Client: Which surface of the target does this minibinder cover?

Consultant: A largely hydrophobic sheet face, edged with charged residues, on a jacalin-type lectin domain-containing protein from Alphaproteobacteria. However plausible, the structures and binding effects here are only predictions, not measurements.

Client: The target sequence is: MKTFIYTFSILLYLILSTNKTFGAEFTIEGWGTEKQPTLFSYDSEKLFIVWTSKVQNVSSLGIRSVGECGGTIEIIDGQQIQNIMCESRNKYGKFNFKTNKAKGDAGEGAGNANTQSFIFVGGDGVWGDFVGVKCIGAYFGMPESHFMWKGKCNVPDSLIKNTKEKIANFKEDN

The starting three-helix binder is: MDESEELMEKFDELFDELFELLFEEAESDDDDDDDEEIDAKLDELMEKLEDVSYEMYGFGEMEEYFESGFE

Structure prediction before any mutation:
């Protein structure tokens, strides 16, 4: 009886003690221009914003991309929800990410700053393995409809290593 | 270094500092002691950065700064 209990406890302890998590940081720096947003102030505590932009970005892998973003920003009872899809394209393929929960200034535009969560939801070429990566982004509005944006993602070391190998071995079709 | 290069370097420094603070605030779970100091620092950086960006627009530097990212 007692020997069985000790054996089970030792097995459980060994299982719990072997986990080490390795991770790397993947970043994106973006800047671009936004179109004048359409704003619907349909209640005293509710705002609905349609937002679109053209962006350029560079990743921590040194890859430059161009793309577009579009979607919505809602504020309901002091809580901001973003639902903005972005697509970035470079010679190694494309990737898509979508924003979600946000905090900070409600609107976009000069002098406004906010943060949001985002997730990679699509991609091809060397970027397909990024689908499911969760990140945090930060926005800062600039004069003349410009903005700056950064994203930070914690990813497995293997994702970065494999992506670098795909880039180094990349062959243009035809 | 001329005035336009000094402005762009100042912008880069302020921009990096602002975003590091924004990410620290976004990643913070339960650090209430620093929120007021962080918010005050964010407001200070946002004001300085806005001022520098208007000055850069007066010299026509913002378009050049953004276009360098397409190369």
């Amino acid at each position: 009886m007692k020997t069985f209990i000790y054996t089970f406890s030792i097995l459980l302890y060994l299982i719990l003690s072997t986990n080490k998590t390795f991770g790397a940081e993947f970043t994106i720096e973006g800047w671009g221009t936004e179109k004048q947003p359409t704003l619907f102030s349909y209640d005293s505590e509710k705002l609905f914003i349609v937002w679109t932009s053209k962006v350029q970005n560079v990743s921590s892998l040194g890859i430059r991309s161009v793309g577009e973003c579009g979607g919505t920003i809602e504020i309901i009872d002091g809580q901001q929800i973003q639902n903005i899809m972005c697509e970035s394209r470079n010679k190694y393929g494309k990737f898509n990410f979508k924003t979600n929960k946000a905090k900070g200034d409600a609107g976009e535009g000069a002098g406004n700053a906010n943060t949001q969560s985002f997730i990679f939801v699509g991609g091809d070429g060397v970027w397909g393995d990024f689908v499911g990566v969760k990140c945090i982004g930060a926005y800062f509005g600039m004069p003349e409809s410009h903005f700056m944006w950064k994203g930070k993602c914690n990813v497995p070391d293997s994702l970065i290593k494999n992506t670098k190998e795909k880039i180094a071995n990349f062959k243009e079709d035809n | 270094m001329d005035e336009s290069e000094e402005l762009m370097e100042k912008f880069d420094e302020l921009f990096d500092e602002l975003f590091e603070l924004l990410f620290e605030e976004a990643e913070s779970d339960d650090d209430d002691d620093d929120d007021e100091e962080i918010d005050a620092k964010l407001d200070e950086l946002m004001e300085k950065l806005e001022d520098v960006s208007y000055e850069m627009y007066g010299f026509g530097e913002m378009e050049e700064y953004f276009e360098s990212g397409f190369e």

What about tyrosine in place of Phe23 and aspartate in place of Glu50?

Consultant: Binder Phe23 lies against target Ile136 to Ala138 and Lys150 to Lys152; binder Glu50 grazes target Gly111 and Phe140. The modelled interface deteriorates, with no reliable pose. Burying a hydroxyl may be costly. The start remains the incumbent, the best design so far, on which each mutant is built.

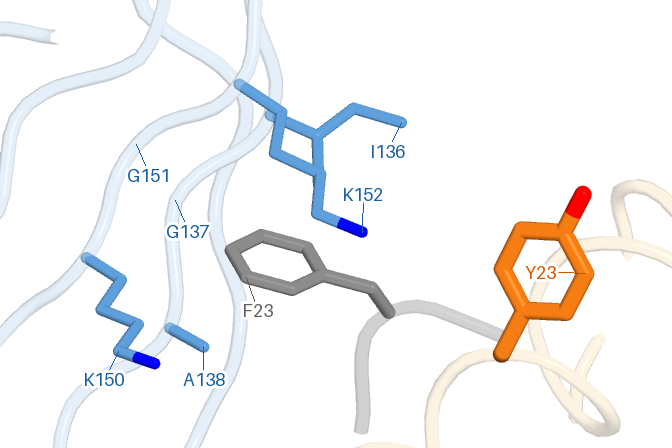
Tyrosine (orange) in place of Phe23 (gray), overlaid on the earlier pose near target Ile136, Ala138 and Lys152 (blue). Dashes in these pictures mark polar contacts in a single prediction; the discussion ignores those that don't recur across predictions.

Client: Isoleucine in place of Phe23 and leucine in place of Gly69?

Consultant: Phe23 covers that same patch, and Gly69 brushes target Gln56 and Arg64. The modelled interface improves, so both edits carry forward. Ile23 touches target Ile136 and Gly137, while Leu69 skims target Val58. A smaller hydrophobic residue at 23 may seat the helix better, though either edit could be responsible.

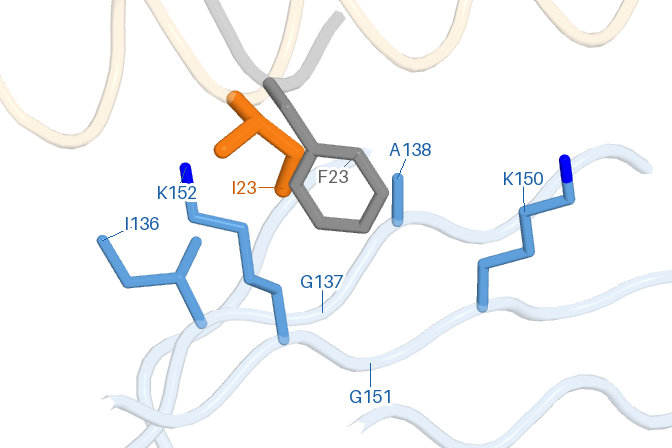
Isoleucine in place of Phe23, near target Ile136, Gly137 and Lys152.

Client: Arginine in place of Phe19 and aspartate in place of Leu22?

Consultant: Phe19 rests on target Ala138, Lys150 and Lys152, and Leu22 on target Thr115. The modelled interface deteriorates sharply. No dependable pose emerges, probably because charges are expensive to strip of water and bury.

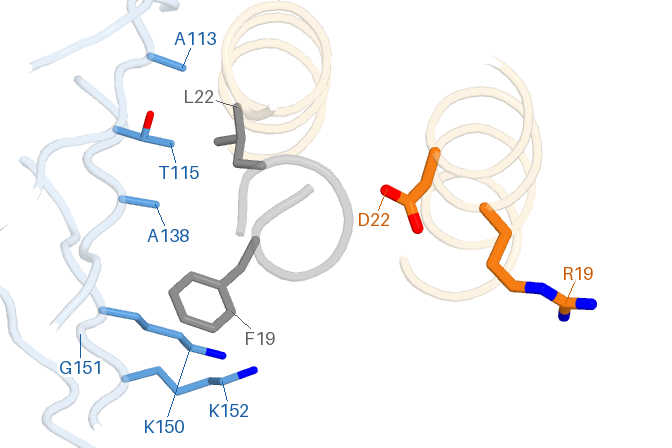
Arginine and aspartate in place of Phe19 and Leu22, overlaid near target Thr115, Ala138 and Lys150.

Client: Isoleucine in place of Leu49, proline in place of Tyr57 and aspartate in place of Phe66?

Consultant: Leu49 meets target Phe140, Tyr57 hydrogen-bonds to target His146 and the Pro143 backbone, and Phe66 contacts target Trp31, Met142 and His146. Deterioration of the modelled interface is large, leaving the pose uncertain. Proline may disrupt the helix, and aspartate probably cannot replace aromatic packing.

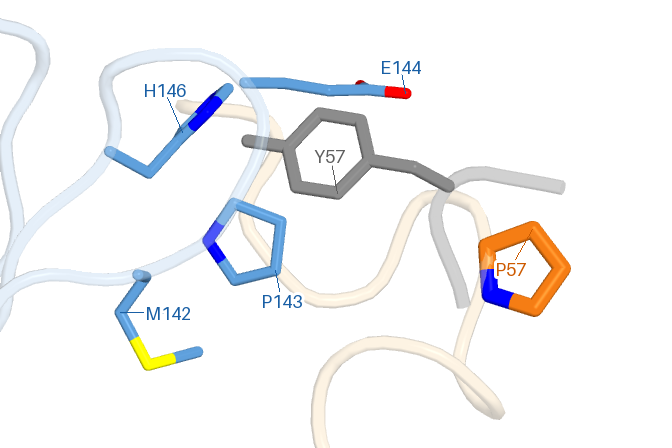
Proline in place of Tyr57, near target Pro143, Glu144 and His146.

Client: Leucine in place of Phe15, aspartate in place of Glu50 and isoleucine in place of Leu69?

Consultant: Phe15 sits on target Phe140, Met148 and Lys150, Glu50 meets target Gly111, and Leu69 skims target Val58. This mutant's modelled interface deteriorates, without a trustworthy pose. Leucine may lack reach, or aspartate may weaken the helix.

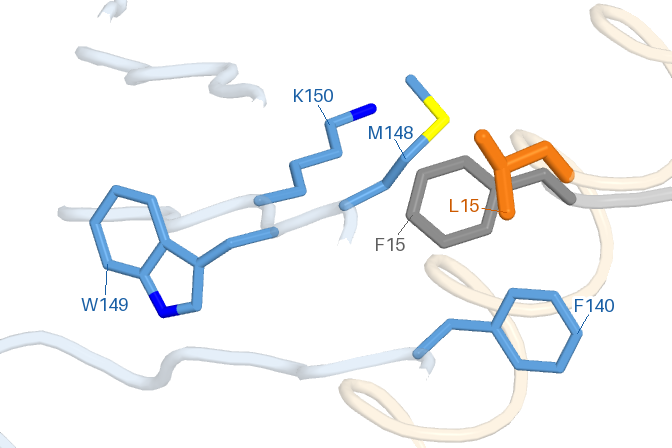
Leucine in place of Phe15, near target Phe140, Met148 and Lys150.

Client: Tyrosine in place of both Phe11 and Phe70?

Consultant: Phe11 touches target Met142 and Met148, and Phe70 target Gln56. Here the modelled interface deteriorates. Yet Tyr11 adds target Phe140, and Tyr70 adds target Trp31 and a backbone hydrogen bond to target Arg64, so the contacts don't explain it.

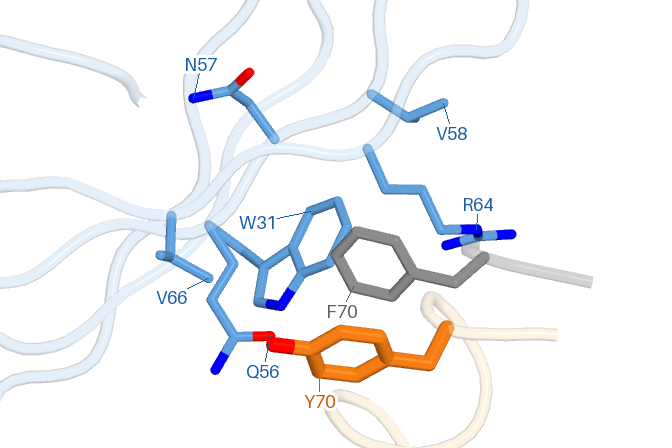
Tyrosine in place of Phe70, near target Trp31, Gln56 and Arg64.

Client: Glutamine in place of Met46, tryptophan in place of Ser53 and valine in place of Leu69?

Consultant: Their respective target partners are Ala113, Pro143 and, faintly, Val58. The modelled interface deteriorates. Gln46 reaches target Phe140, Trp53 target Met142, Pro143 and His146, and Val69 target Trp31 and Arg64. But binder Leu22, Glu27 and Tyr57 lose packing; perhaps tryptophan crowds the fit.

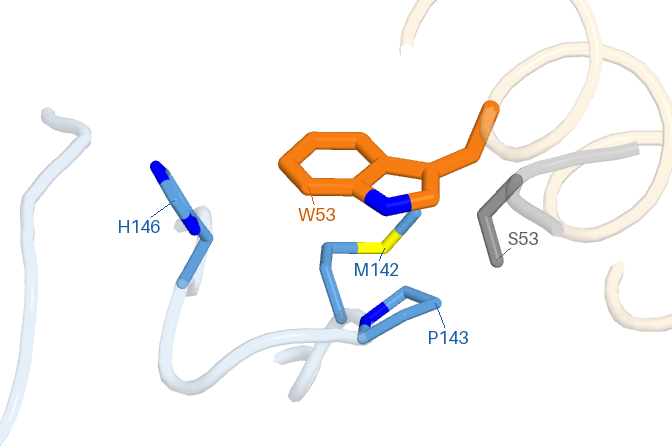
Tryptophan in place of Ser53, near target Met142, Pro143 and His146.

Client: Serine in place of Tyr65 and arginine in place of Glu71?

Consultant: Tyr65 leans on target Met148, and Glu71 just reaches target Arg64. With this pair, the modelled interface deteriorates. Ser65 makes no lasting contact, and Arg71 sits near target Arg64, suggesting both lost packing and charge repulsion.

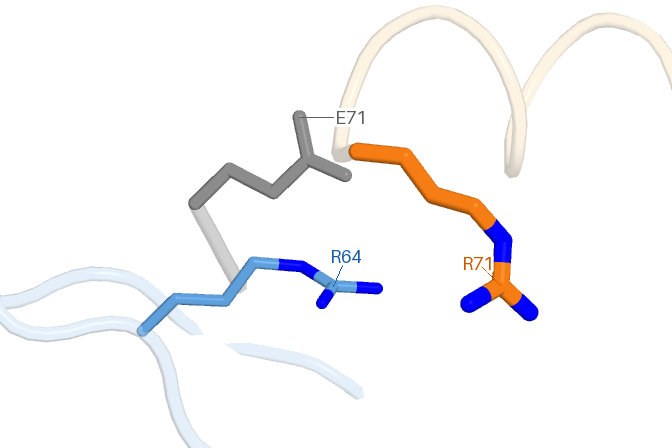
Arginine in place of Glu71 near target Arg64, with the old binder overlaid.

Client: Tyrosine in place of Phe15, glutamine in place of Phe19 and aspartate in place of Glu50?

Consultant: The rings together cover target Ala138, Phe140, Met148, Lys150 and Lys152; Glu50 meets target Gly111. The modelled interface deteriorates greatly, and no clear pose remains. This central patch probably disfavors polar groups.

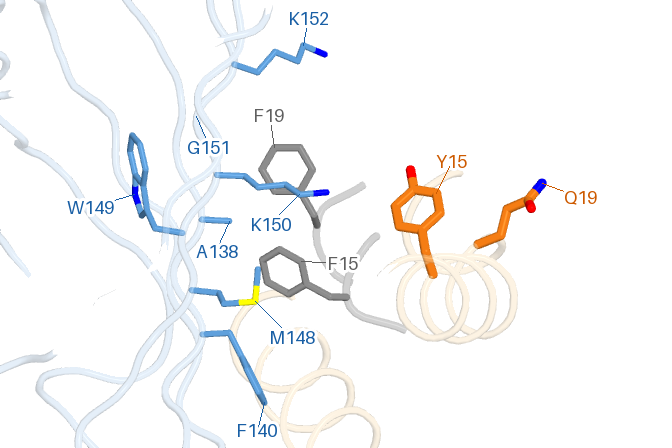
Tyrosine and glutamine in place of Phe15 and Phe19, overlaid near target Ala138, Phe140 and Met148.

Client: Methionine in place of both Phe15 and Leu22, with aspartate in place of Glu20?

Consultant: Phe15 contacts target Phe140, Met148 and Lys150, Leu22 contacts target Thr115, and Glu20 has no regular partner. The modelled interface improves greatly, making this the incumbent. Met15 retains target Phe140 and Met148, while Met22 spans target Ala113 to Thr115 and Ala138. Asp20 takes over binder Asp16's salt bridge to target Lys150. Binder Phe19 gains target Tyr139, Phe140 and Met148, so flexible methionines may let it settle, though no edit is isolated.

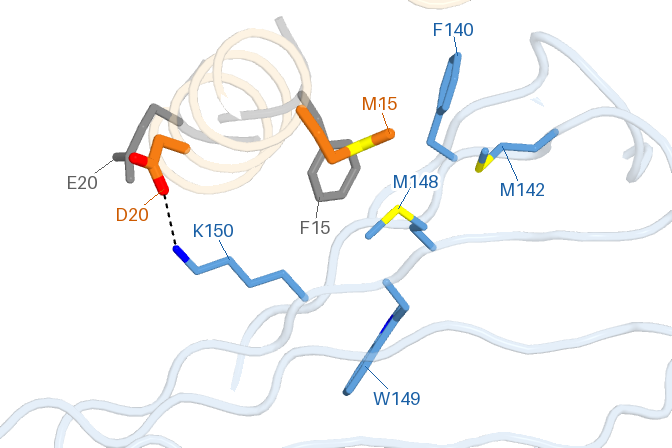
Methionine and aspartate in place of Phe15 and Glu20, near target Phe140, Met148 and Lys150.

Client: Glutamate in place of Asp30 and isoleucine in place of Met62?

Consultant: Asp30, in a loop, has no consistent contact; Met62 touches target Met142. The modelled interface improves, and both edits stay. Glu30 remains unengaged, while Ile62 adds target Pro143 and His146. That broader packing may outweigh the hydrogen bonds binder Tyr57 loses there.

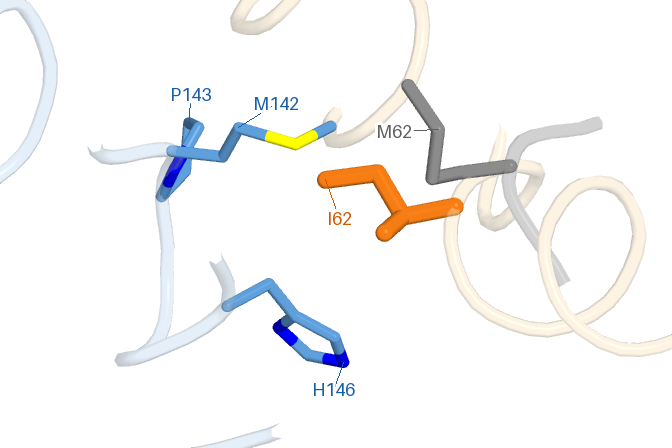
Isoleucine in place of Met62, near target Met142, Pro143 and His146.

Client: Arginine in place of Phe19 and alanine in place of Tyr65?

Consultant: Phe19 now covers target Ala138 to Phe140 and Met148 to Lys150; Tyr65 also meets target Met148. The modelled interface deteriorates severely, with no credible placement. Neither a charge nor a methyl group seems likely to replace those rings.

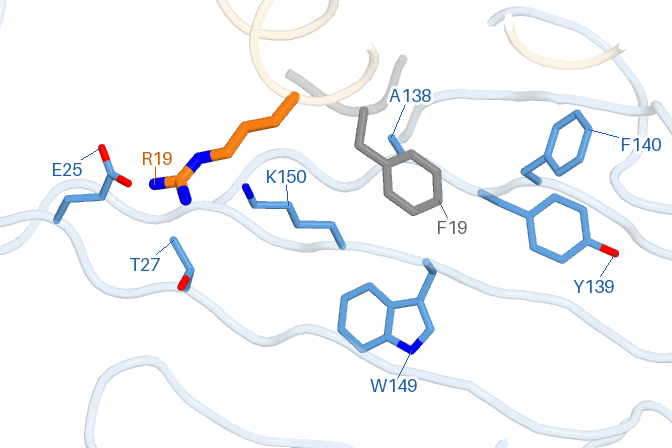
Arginine in place of Phe19, overlaid near target Ala138, Phe140 and Lys150.

Client: Serine in place of Phe70 and glutamine in place of Glu71?

Consultant: Phe70 contacts target Trp31, Gln56, Arg64 and Val66, and both residues make backbone hydrogen bonds to that arginine. The modelled interface improves, giving a new incumbent. Ser70 hydrogen-bonds to target Trp31 and Gln56, while Gln71 only grazes target Arg64. A small polar group may suit this edge.

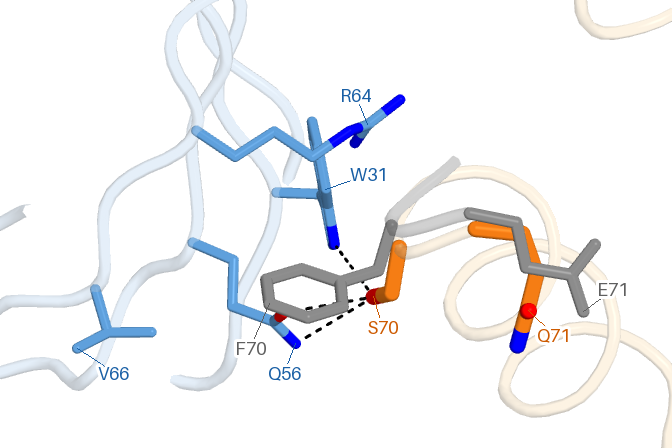
Serine and glutamine in place of Phe70 and Glu71, near target Trp31, Gln56 and Arg64.

Client: Glutamine in place of Glu27 and serine in place of Ile62?

Consultant: Glu27 forms a salt bridge with target Lys152, and Ile62 nestles against target Met142, Pro143 and His146. The modelled interface deteriorates markedly. Gln27 touches target Ile136 instead, and Ser62 disengages. Both the lost charge pair and the lost packing plausibly contribute.

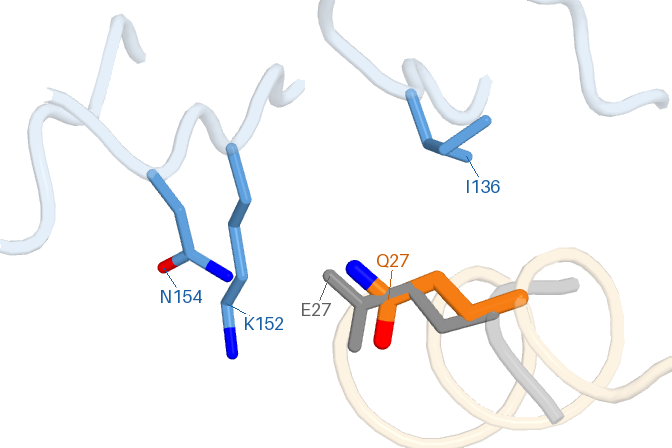
Glutamine in place of Glu27, near target Ile136, Lys152 and Asn154.

Client: Tryptophan in place of Phe11 and methionine in place of Tyr65?

Consultant: Both existing rings touch target Met148, and Phe11 also meets target Met142. For this mutant, the modelled interface deteriorates substantially. The pose shifts, putting Trp11 against target Glu29, Phe140, Met148 and Lys150, and Met65 against target Trp31. The larger ring may displace the helix.

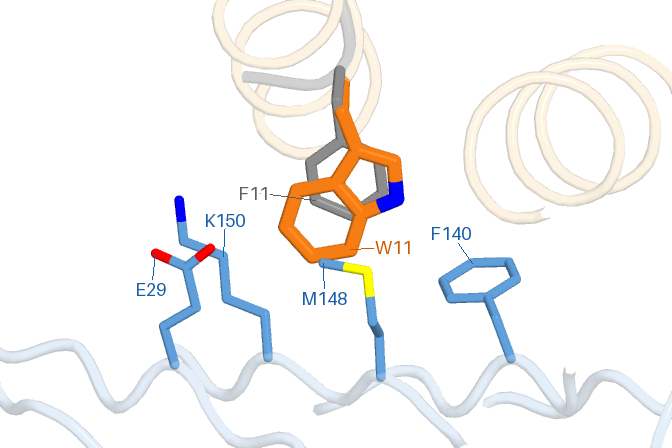
Tryptophan in place of Phe11 near target Glu29, Phe140 and Met148, with the old binder overlaid.

Client: Tryptophan in place of Ile23 and tyrosine in place of Phe66?

Consultant: Ile23 fits against target Ile136, Ala138, Lys150 and Lys152, and Phe66 against target Trp31, Gly32, Met142, His146 and Met148. The modelled interface deteriorates steeply. The binder moves: Trp23 meets target Ile136 and Asn154, while Tyr66 leaves target Met142 and His146 and reaches target Glu29. Extra bulk probably spoils the fit.

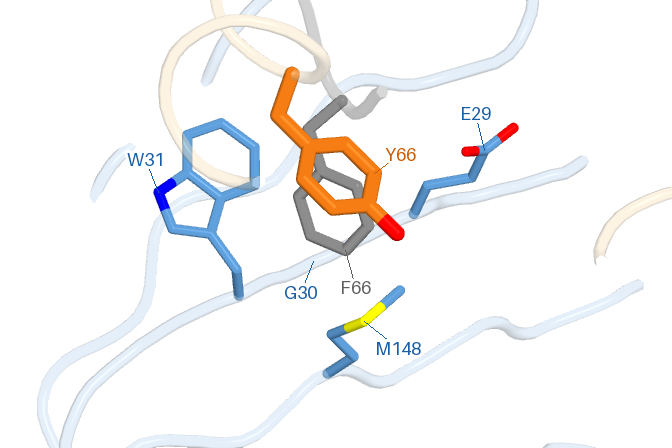
Tyrosine in place of Phe66 near target Glu29, Trp31 and Met148, with the old binder overlaid.

Client: Which design is best overall?

Consultant: The incumbent carrying Met15, Asp20, Met22, Ile23, Glu30, Ile62, Leu69, Ser70 and Gln71, whose modelled interface improves greatly on the start. Its sequence is: MDESEELMEKFDELMDELFDLMIEEAESDEDDDDDEEIDAKLDELMEKLEDVSYEMYGFGEIEEYFESLSQ

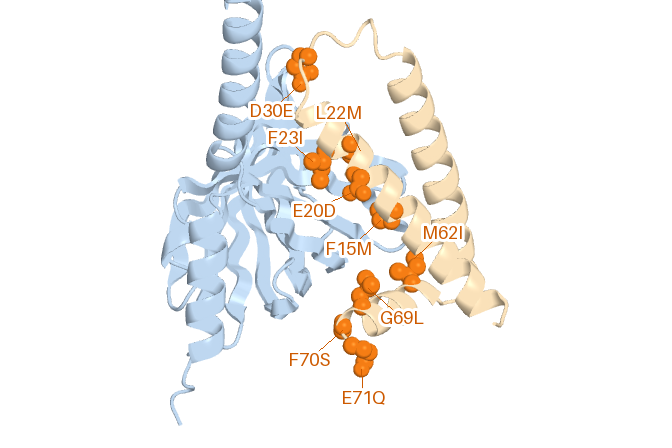
The final complex, with the target pale blue, the binder pale orange and changed side chains as orange spheres.

Client: What does this target want from a binder?

Consultant: Since edits come in groups, single-position preferences are inferences. The predictions favor a hydrophobic center over target Phe140, Met142 and Met148: phenylalanine at binder positions 11, 19 and 66, tyrosine at 65, flexible methionine at 15 and isoleucine at 62. Around it, they favor binder Met22, Ile23 and Tyr57, acids at 20 and 27 facing target Lys150 and Lys152, and a small hydrogen-bonding residue at 70. They disfavor charged or strongly polar side chains at 19, 22, 62 and 66, larger rings at 11 and 23, proline at 57, a shortened side chain at 65, and positive charge beside target Arg64.